The starting design is a nanobody (VHH) of 126 residues that sits against a largely helical face of its target, a methoxymalonate biosynthesis protein from Actinomycetes. The target sequence may represent a single domain of that protein.

Target: MADDRIRNELRTFVRDRTGIETADGKDLFGQGLISSMFAMELVVYVEETFEVEIVGRDLALDNFRSIDAMATLVGRLRGDDAA

Starting design: QVQLVESGGGLVQAGGSLRLSCAASGRTFEIRIMGWFRQAPGKEREIVGAIIWSTGFTYYADSVRGRVTISRDYAQNTVYLQMNSLKPEDTAVYYCAALDARGLRGGSYGYSGYYWGQGTQVTVSS

Computed backbone of the complex, before any changes:
Amino acid sequence: MADDRIRNELRTFVRDRTGIETADGKDLFGQGLISSMFAMELVVYVEETFEVEIVGRDLALDNFRSIDAMATLVGRLRGDDAA
Amino acid sequence: QVQLVESGGGLVQAGGSLRLSCAASGRTFEIRIMGWFRQAPGKEREIVGAIIWSTGFTYYADSVRGRVTISRDYAQNTVYLQMNSLKPEDTAVYYCAALDARGLRGGSYGYSGYYWGQGTQVTVSS
């Protein structure tokens, strides 16, 4: 599934940046696991890796709080409806 | 590679203002994020704020929110930190940092993939 590749990329990035394997639903900000600078990195990483533009309301922190949230955002921005 | 040079530090009275500059050179088209960090004597380095290079989106640490502004001159590859209403606790060495596309994708953890300037001293007297 396209969603599986998106999640695999995100899992790898988060692990490489934090040193920790993270469940897809885990809140990355709520336990001090991620610095605010890392949130900025996530925005840029998602834009470049998945070739999407994240502007306006899509920059909301909730869209980056978990791997699940980011995968949902990418799917929406790319128009990846169920085929 | 990217090289960073800070300037604009100095001595200022409490309540005063300073503007720091950081000029980037080298492979600057690869820059994705630039930011400002600071380190007071005996303390750990902490973020002040950062800017996404392509969009101009900014983030500020709570300790300085409302008192600082980060801006960029995209054409000259320069980032600025405008600091107002300075307090003695703002006294620190201020560092410019940059993350390029290689550092973003290279799997570095923490700030190990960042380029750092030499730092510029800001001293706020009471």
């Amino acid at each position: 599934m396209a969603d599986d590749r998106i999640r695999n990329e995100l899992r790898t990035f988060v692990r490489d940046r934090t040193g920790i394997e993270t469940a897809d639903g885990k809140d990355l900000f709520g336990q001090g696991l991620i610095s605010s600078m890392f949130a900025m990195e996530l925005v840029v990483y998602v834009e470049e890796t998945f070739e999407v533009e994240i502007v306006g309301r899509d920059l909301a922190l909730d869209n980056f709080r978990s791997i699940d949230a980011m995968a949902t955002l990418v799917g929406r921005l790319r128009g990846d409806d169920a085929a | 590679q990217v090289q960073l040079v800070e300037s604009g530090g100095g001595l200022v009275q409490a309540g005063g203002s300073l503007r720091l500059s950081c000029a980037a050179s080298g492979r600057t088209f690869e820059i994705r994020i630039m930011g400002w960090f600071r380190q007071a004597p005996g303390k750990e380095r902490e973020i002040v704020g950062a800017i996404i290079w392509s969009t101009g989106f900014t983030y500020y640490a709570d300790s300085v929110r409302g008192r600082v502004t980060i801006s960029r001159d995209y054409a000259q590859n320069t980032v600025y930190l405008q600091m107002n209403s300075l307090k003695p606790e703002d006294t620190a060495v201020y560092y410019c940092a940059a993350l390029d596309a290689r550092g973003l994708r290279g799997g570095s953890y923490g700030y190990s993939g960042y380029y750092w300037g030499q730092g510029t001293q800001v001293t706020v007297s009471s």

The structures and binding outcomes described here are computed predictions, and none has been measured. Residues are numbered sequentially along each chain, without an antibody numbering scheme.

The binder gathers around the target helix bearing M37, M40, E41 and V44. In CDR1, I33 lies across these residues and R32 forms a salt bridge with target E48. CDR2 covers target M40, while CDR3 spans the helix and reaches target D16 and R17. Each candidate carries edits to the binder and is compared with the template, the best design so far, which is initially the starting design.

The first candidate is L104I/S108G, in CDR3. L104 rests against target F13, E41, V44 and Y45, and both L104 and S108 form backbone hydrogen bonds to target R17. In complex with the target, the variant is predicted to be affinity-neutral, and the template stays. I104 retains V44 and Y45, while G108 only brushes D16 and R17. A branched hydrophobic residue at 104 appears to suffice, even without the hydrogen bonds.

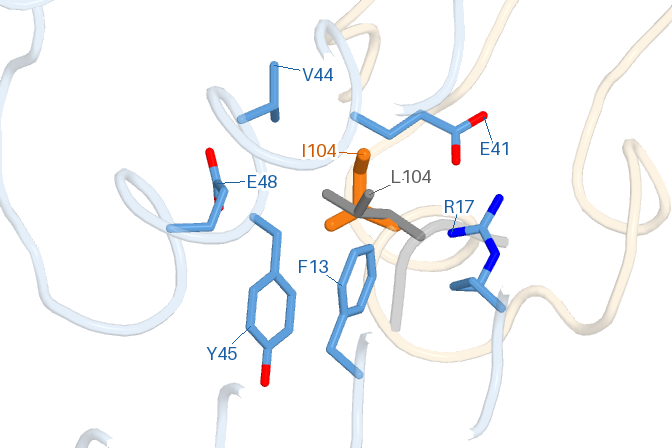
L104I near target F13, R17, E41, V44, Y45 and E48, with the old side chain in gray, the new one in orange and target residues in blue. The close-ups each come from a single predicted structure, whose polar contacts are dashed; some don't hold up in repeat predictions, and the text doesn't count them.

Y114Q replaces a CDR3 tyrosine that lies against target M37 and E41 and hydrogen-bonds to the latter. Predicted binding is far worse than that of the template, and the edit is dropped. The variant cannot be placed reliably on the target, so its contacts are unknown. Glutamine can form hydrogen bonds but lacks a broad aromatic face, which may be what M37 requires.

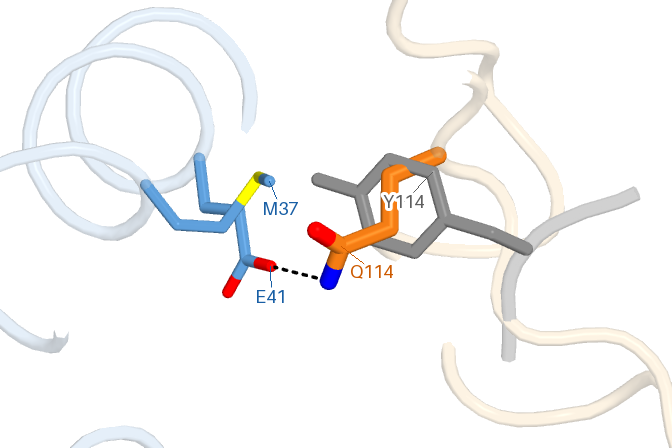
Y114Q with target M37 and E41.

T55N alters a CDR2 threonine that has no consistent contact with the target. Modelled binding resembles that of the template, which is retained. N55 grazes target E47 and I54, probably too lightly to matter in this setting.

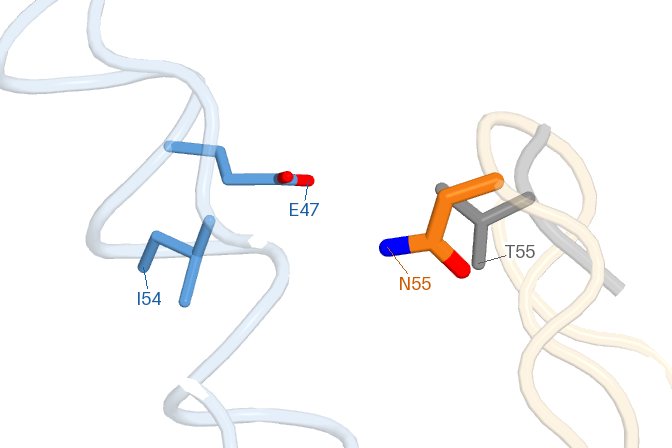
T55N beside target E47 and I54.

G107A/S108A changes neighboring CDR3 residues, of which G107 skims target D16 and R17 and S108 bonds to R17 through the backbone. These edits seem to leave predicted complex formation unaffected and are not kept. A107 makes the same faint contacts as the glycine, and A108 touches R17 only lightly. The hydrogen bond at 108 again looks dispensable.

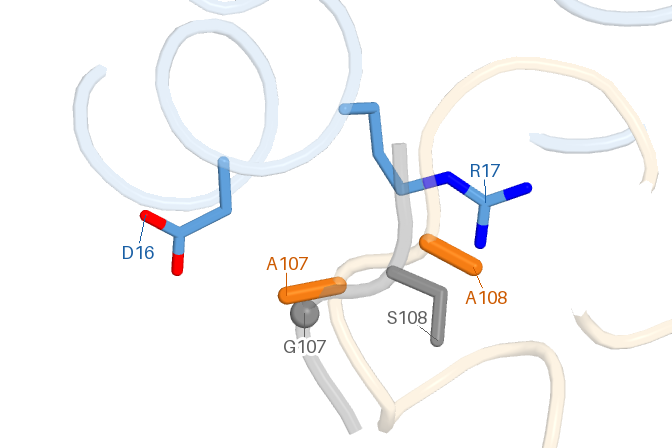
G107A/S108A near target D16 and R17.

Y59L/G107T pairs the lightly engaged G107 with Y59, a CDR2 residue that contacts target S36 and M40 and hydrogen-bonds to S36. The pair is expected to spare affinity, leaving the template unchanged. L59 keeps the contacts but cannot form the side-chain bond, and T107 settles against target D16. Binder G106 also gains a backbone bond to R17, and binder Y109 reaches target G19. Small gains and losses may cancel here.

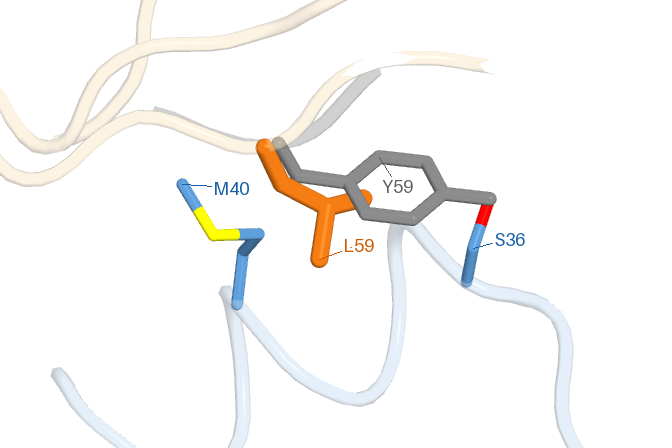
Y59L with target S36 and M40.

R32Y/F57I edits both CDR1 and CDR2. R32 lies along target V44 and E48, forming its salt bridge with E48, and F57 covers target M40 and L59. The combination is predicted to reduce affinity and is discarded. Y32 exchanges the salt bridge for a hydrogen bond, I57 reaches L59 but no longer M40, and binder L104 loses target E41. Either the missing charge or the thinner cover over M40 could be responsible.

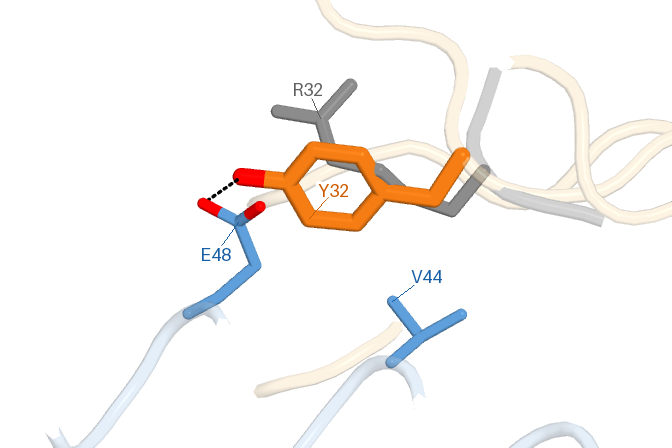
R32Y against target V44 and E48.

In S54R/S108Y, the CDR2 serine S54 starts without a stable target contact, while S108 has its backbone bond to target R17. Computed binding is better than that of the template, and this candidate takes its place. R54 forms salt bridges with target E47 and E53, and Y108 preserves the backbone bond. A long, positive side chain suits this acidic patch and is a plausible source of the gain, although the paired edits cannot be separated here.

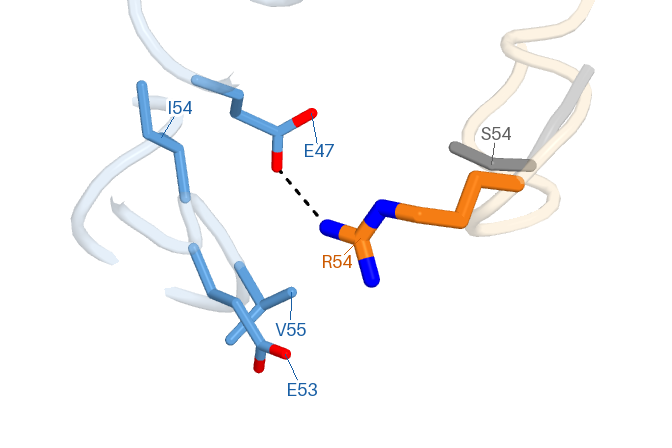
S54R near target E47, E53, I54 and V55.

R54F/R105L replaces the arginine that now bridges to target E47 and E53, together with a CDR3 arginine that grazes target T49. Predicted binding trails that of the template, so both arginines stay. F54 finds no lasting contact, whereas L105 leans against target Y45. The added hydrophobic contact apparently fails to repay the lost charge pairing, though either edit may contribute.

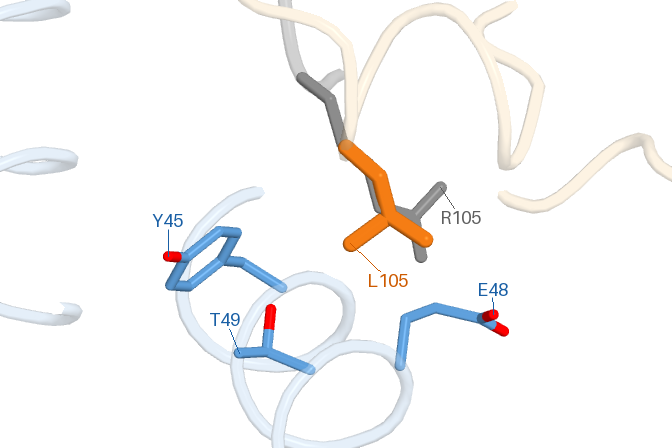
R105L near target Y45, E48 and T49.

R54Y changes only the arginine paired with target E47 and E53. Relative to the template, it seems to disfavor complex formation in the prediction, and it is set aside. Y54 makes no consistent contact, and binder Y108 loses its backbone bond to target R17. This single edit supports the inference that the acidic patch rewards positive charge, which neither bulk nor a hydroxyl replaces.

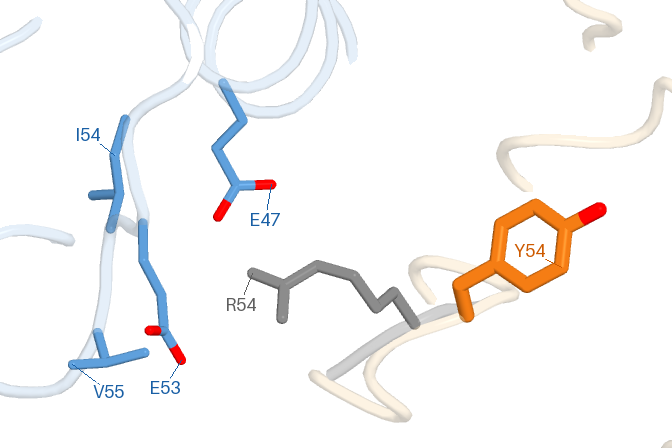
R54Y with target E47, E53, I54 and V55.

A50G/L104M involves A50 of CDR2, which meets target M37 and M40, and L104, which here contacts target E41, V44 and Y45 and bonds to R17 through the backbone. The edits spare predicted affinity and are not carried forward. G50 barely reaches the methionines, M104 keeps the leucine's side-chain contacts, and the bonds from binder positions 104 and 108 to R17 disappear. Position 104 seems to accept hydrophobic side chains of different shapes.

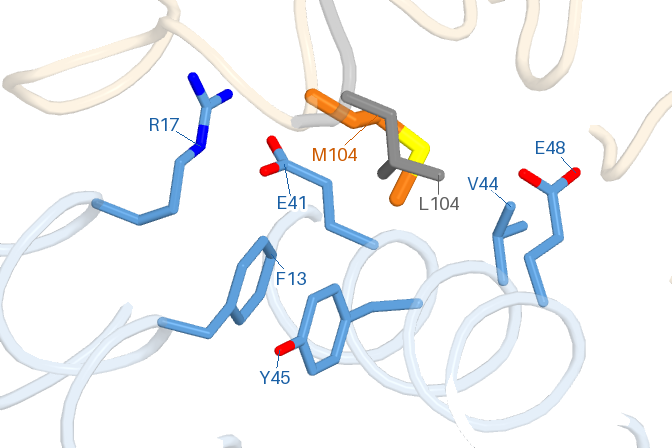
L104M among target F13, R17, E41, V44, Y45 and E48.

R105N shortens the arginine that lightly touches target T49. The change is computed to be affinity-neutral, and the template stands. N105 makes only glancing contact with target R17 and Y45. The charge at 105 thus appears to contribute little, which makes position 54 the likelier cause of the decline with R54F/R105L.

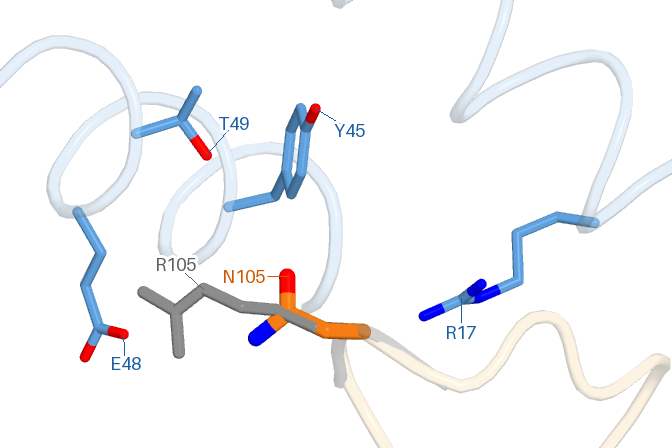
R105N near target R17, Y45, E48 and T49.

L104I/Y109P alters the leucine on target E41, V44 and Y45, with its backbone bond to R17, and a CDR3 tyrosine resting on target R17 and T18. Expected binding is on par with that of the template, which remains in place. I104 holds the same side-chain contacts without the bond, while P109 only skims R17. The tyrosine ring at 109 is probably adding little.

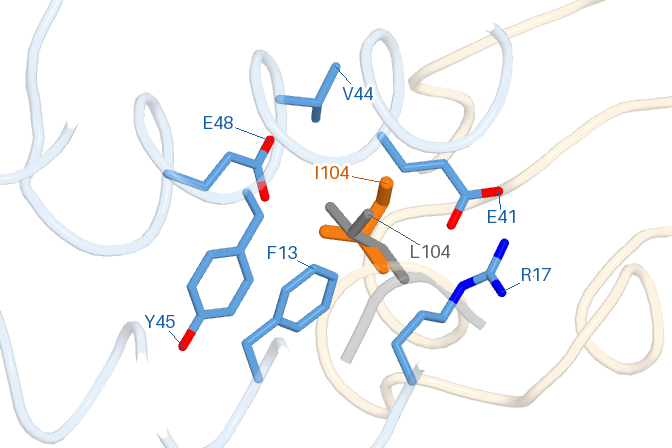
L104I with target F13, R17, E41, V44, Y45 and E48.

Y109R exchanges that same tyrosine, on target R17 and T18, for arginine. Modelled binding surpasses that of the template, and the candidate becomes the new template. R109 keeps these contacts, extends to target G19 and hydrogen-bonds to the backbone of target D16. Arginine combines a long aliphatic stem with a tip rich in hydrogen-bond donors, which likely suits the backbone exposed where this helix ends.

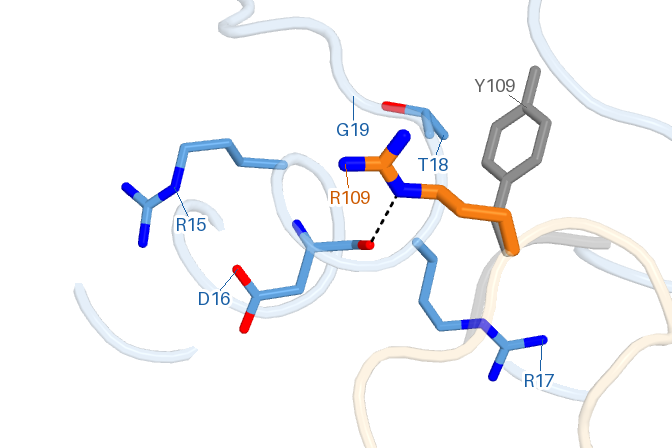
Y109R alongside target R15, D16, R17, T18 and G19.

Y114F removes the hydroxyl from the tyrosine that contacts target M37 and hydrogen-bonds to E41. The edit seems to disfavor predicted complex formation and is not adopted. F114 stays on M37 but loses E41 altogether. Elsewhere, binder G103 gains a backbone bond to target R17, and binder L104 loses target F13. The phenyl ring may preserve part of the tyrosine's contribution while offering nothing in return for the lost polar contact.

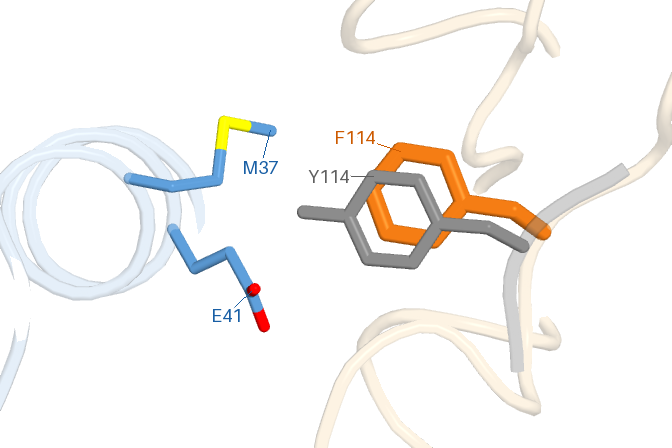
Y114F beside target M37 and E41.

L104D/Y108W changes L104, now set against target F13, E41, V44 and Y45, and Y108, with its backbone bond to target R17. The pair is predicted to compromise affinity severely and is rejected. The binder shifts on the target, leaving D104 without a stable contact while W108 lies against F13 and Y45. Binder R105 loses a hydrogen bond it had formed with target T49, and binder Y111 leaves target M37. Aspartate is probably ill suited to a greasy site bordered by glutamate, although the tryptophan may also drive the shift.

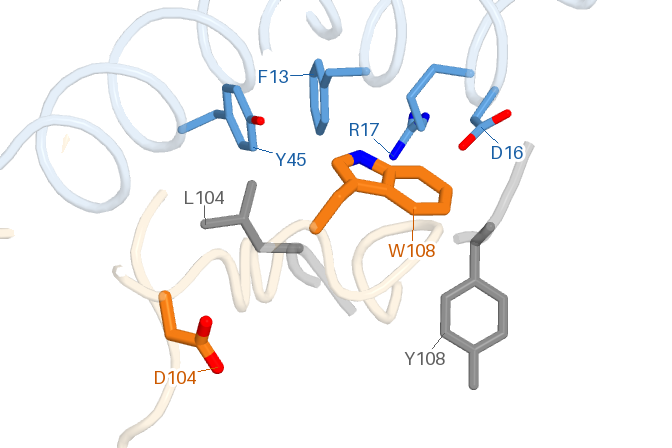
L104D/Y108W near target F13, D16, R17 and Y45, with the old binder superimposed on the new pose.

I51V/I52S edits adjacent CDR2 residues. I51 only grazes target M40, whereas I52 fits against target M40, V43 and V44. The variant is predicted to be affinity-reducing, and the template is kept. V51 remains marginal, but S52 now merely brushes M40 and V44. Binder I33 also loses target M37, and binder Y59 loses M40. A small polar serine likely leaves this hydrophobic patch poorly covered, though its effect is not isolated.

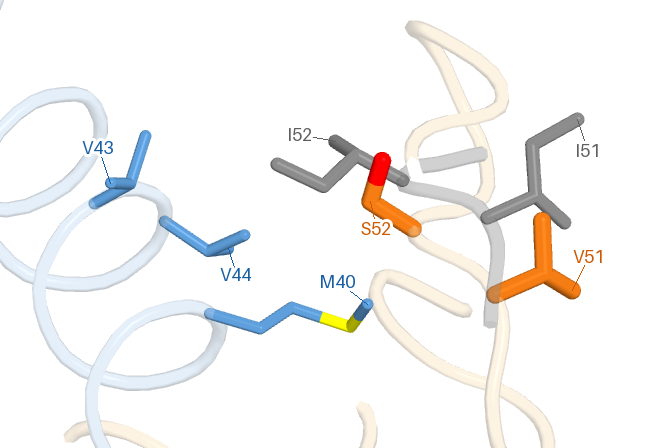
I51V/I52S with target M40, V43 and V44.

T55N/Y114W changes T55, which now skims target E47, and Y114, which contacts target M37 and E41 and hydrogen-bonds to E41. Predicted binding is better than that of the template, and both edits are adopted. N55 lightly touches target V43, E47, I54 and L59, while W114 rests on M37 without the bond to E41. Binder Y59 moves from target S36 to M37, binder R105 gains target Y45, and binder I33 loses M37. The larger indole may compensate for the missing bond in a way phenylalanine cannot, but the contacts do not establish this. T55N was neutral only on an earlier template, so neither edit can take sole credit.

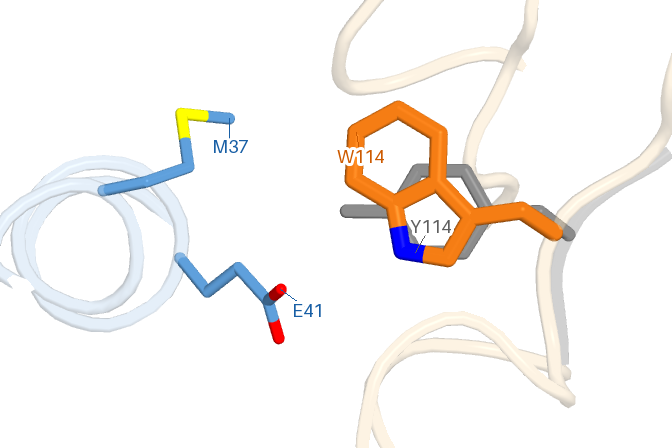
Y114W against target M37 and E41.

This last candidate is the best overall and carries S54R/T55N/S108Y/Y109R/Y114W. It is predicted to bind far better than the starting design, although confidence in its modelled interface is moderate.

Final design: QVQLVESGGGLVQAGGSLRLSCAASGRTFEIRIMGWFRQAPGKEREIVGAIIWRNGFTYYADSVRGRVTISRDYAQNTVYLQMNSLKPEDTAVYYCAALDARGLRGGYRGYSGWYWGQGTQVTVSS

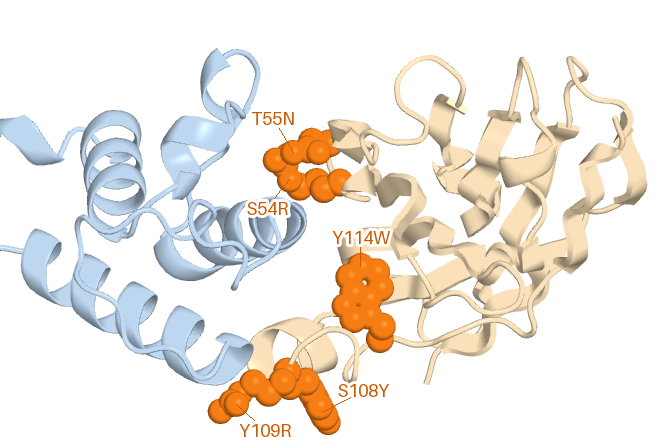
The whole final complex, with the target in pale blue, the binder in pale orange and side chains that differ from the start as orange spheres.

Taken together, the predictions favor a binder that covers the target's hydrophobic helical face and meets its polar margins with arginine. Binder I33, I52 and F57 cover the region around target M40 and V44. Position 104 suits a medium-sized hydrophobic residue against V44 and Y45, with leucine retained and isoleucine or methionine tolerated. Position 114 favors a large aromatic residue over target M37, either tyrosine bonded to E41 or tryptophan as seen alongside N55. At the margins, binder R54 pairs with target E47, R109 bonds to the backbone of target D16, and R32 pairs with target E48, though R32 was never edited alone.

Binder positions 105 and 107 appear permissive, as does 108 toward small residues, and individual backbone bonds to target R17 seem expendable. The predictions argue against glutamine or phenylalanine at 114 and against aromatic replacements for R54. On the evidence of paired edits, they also discourage serine at 52, aspartate at 104 and the joint loss of R32 and F57.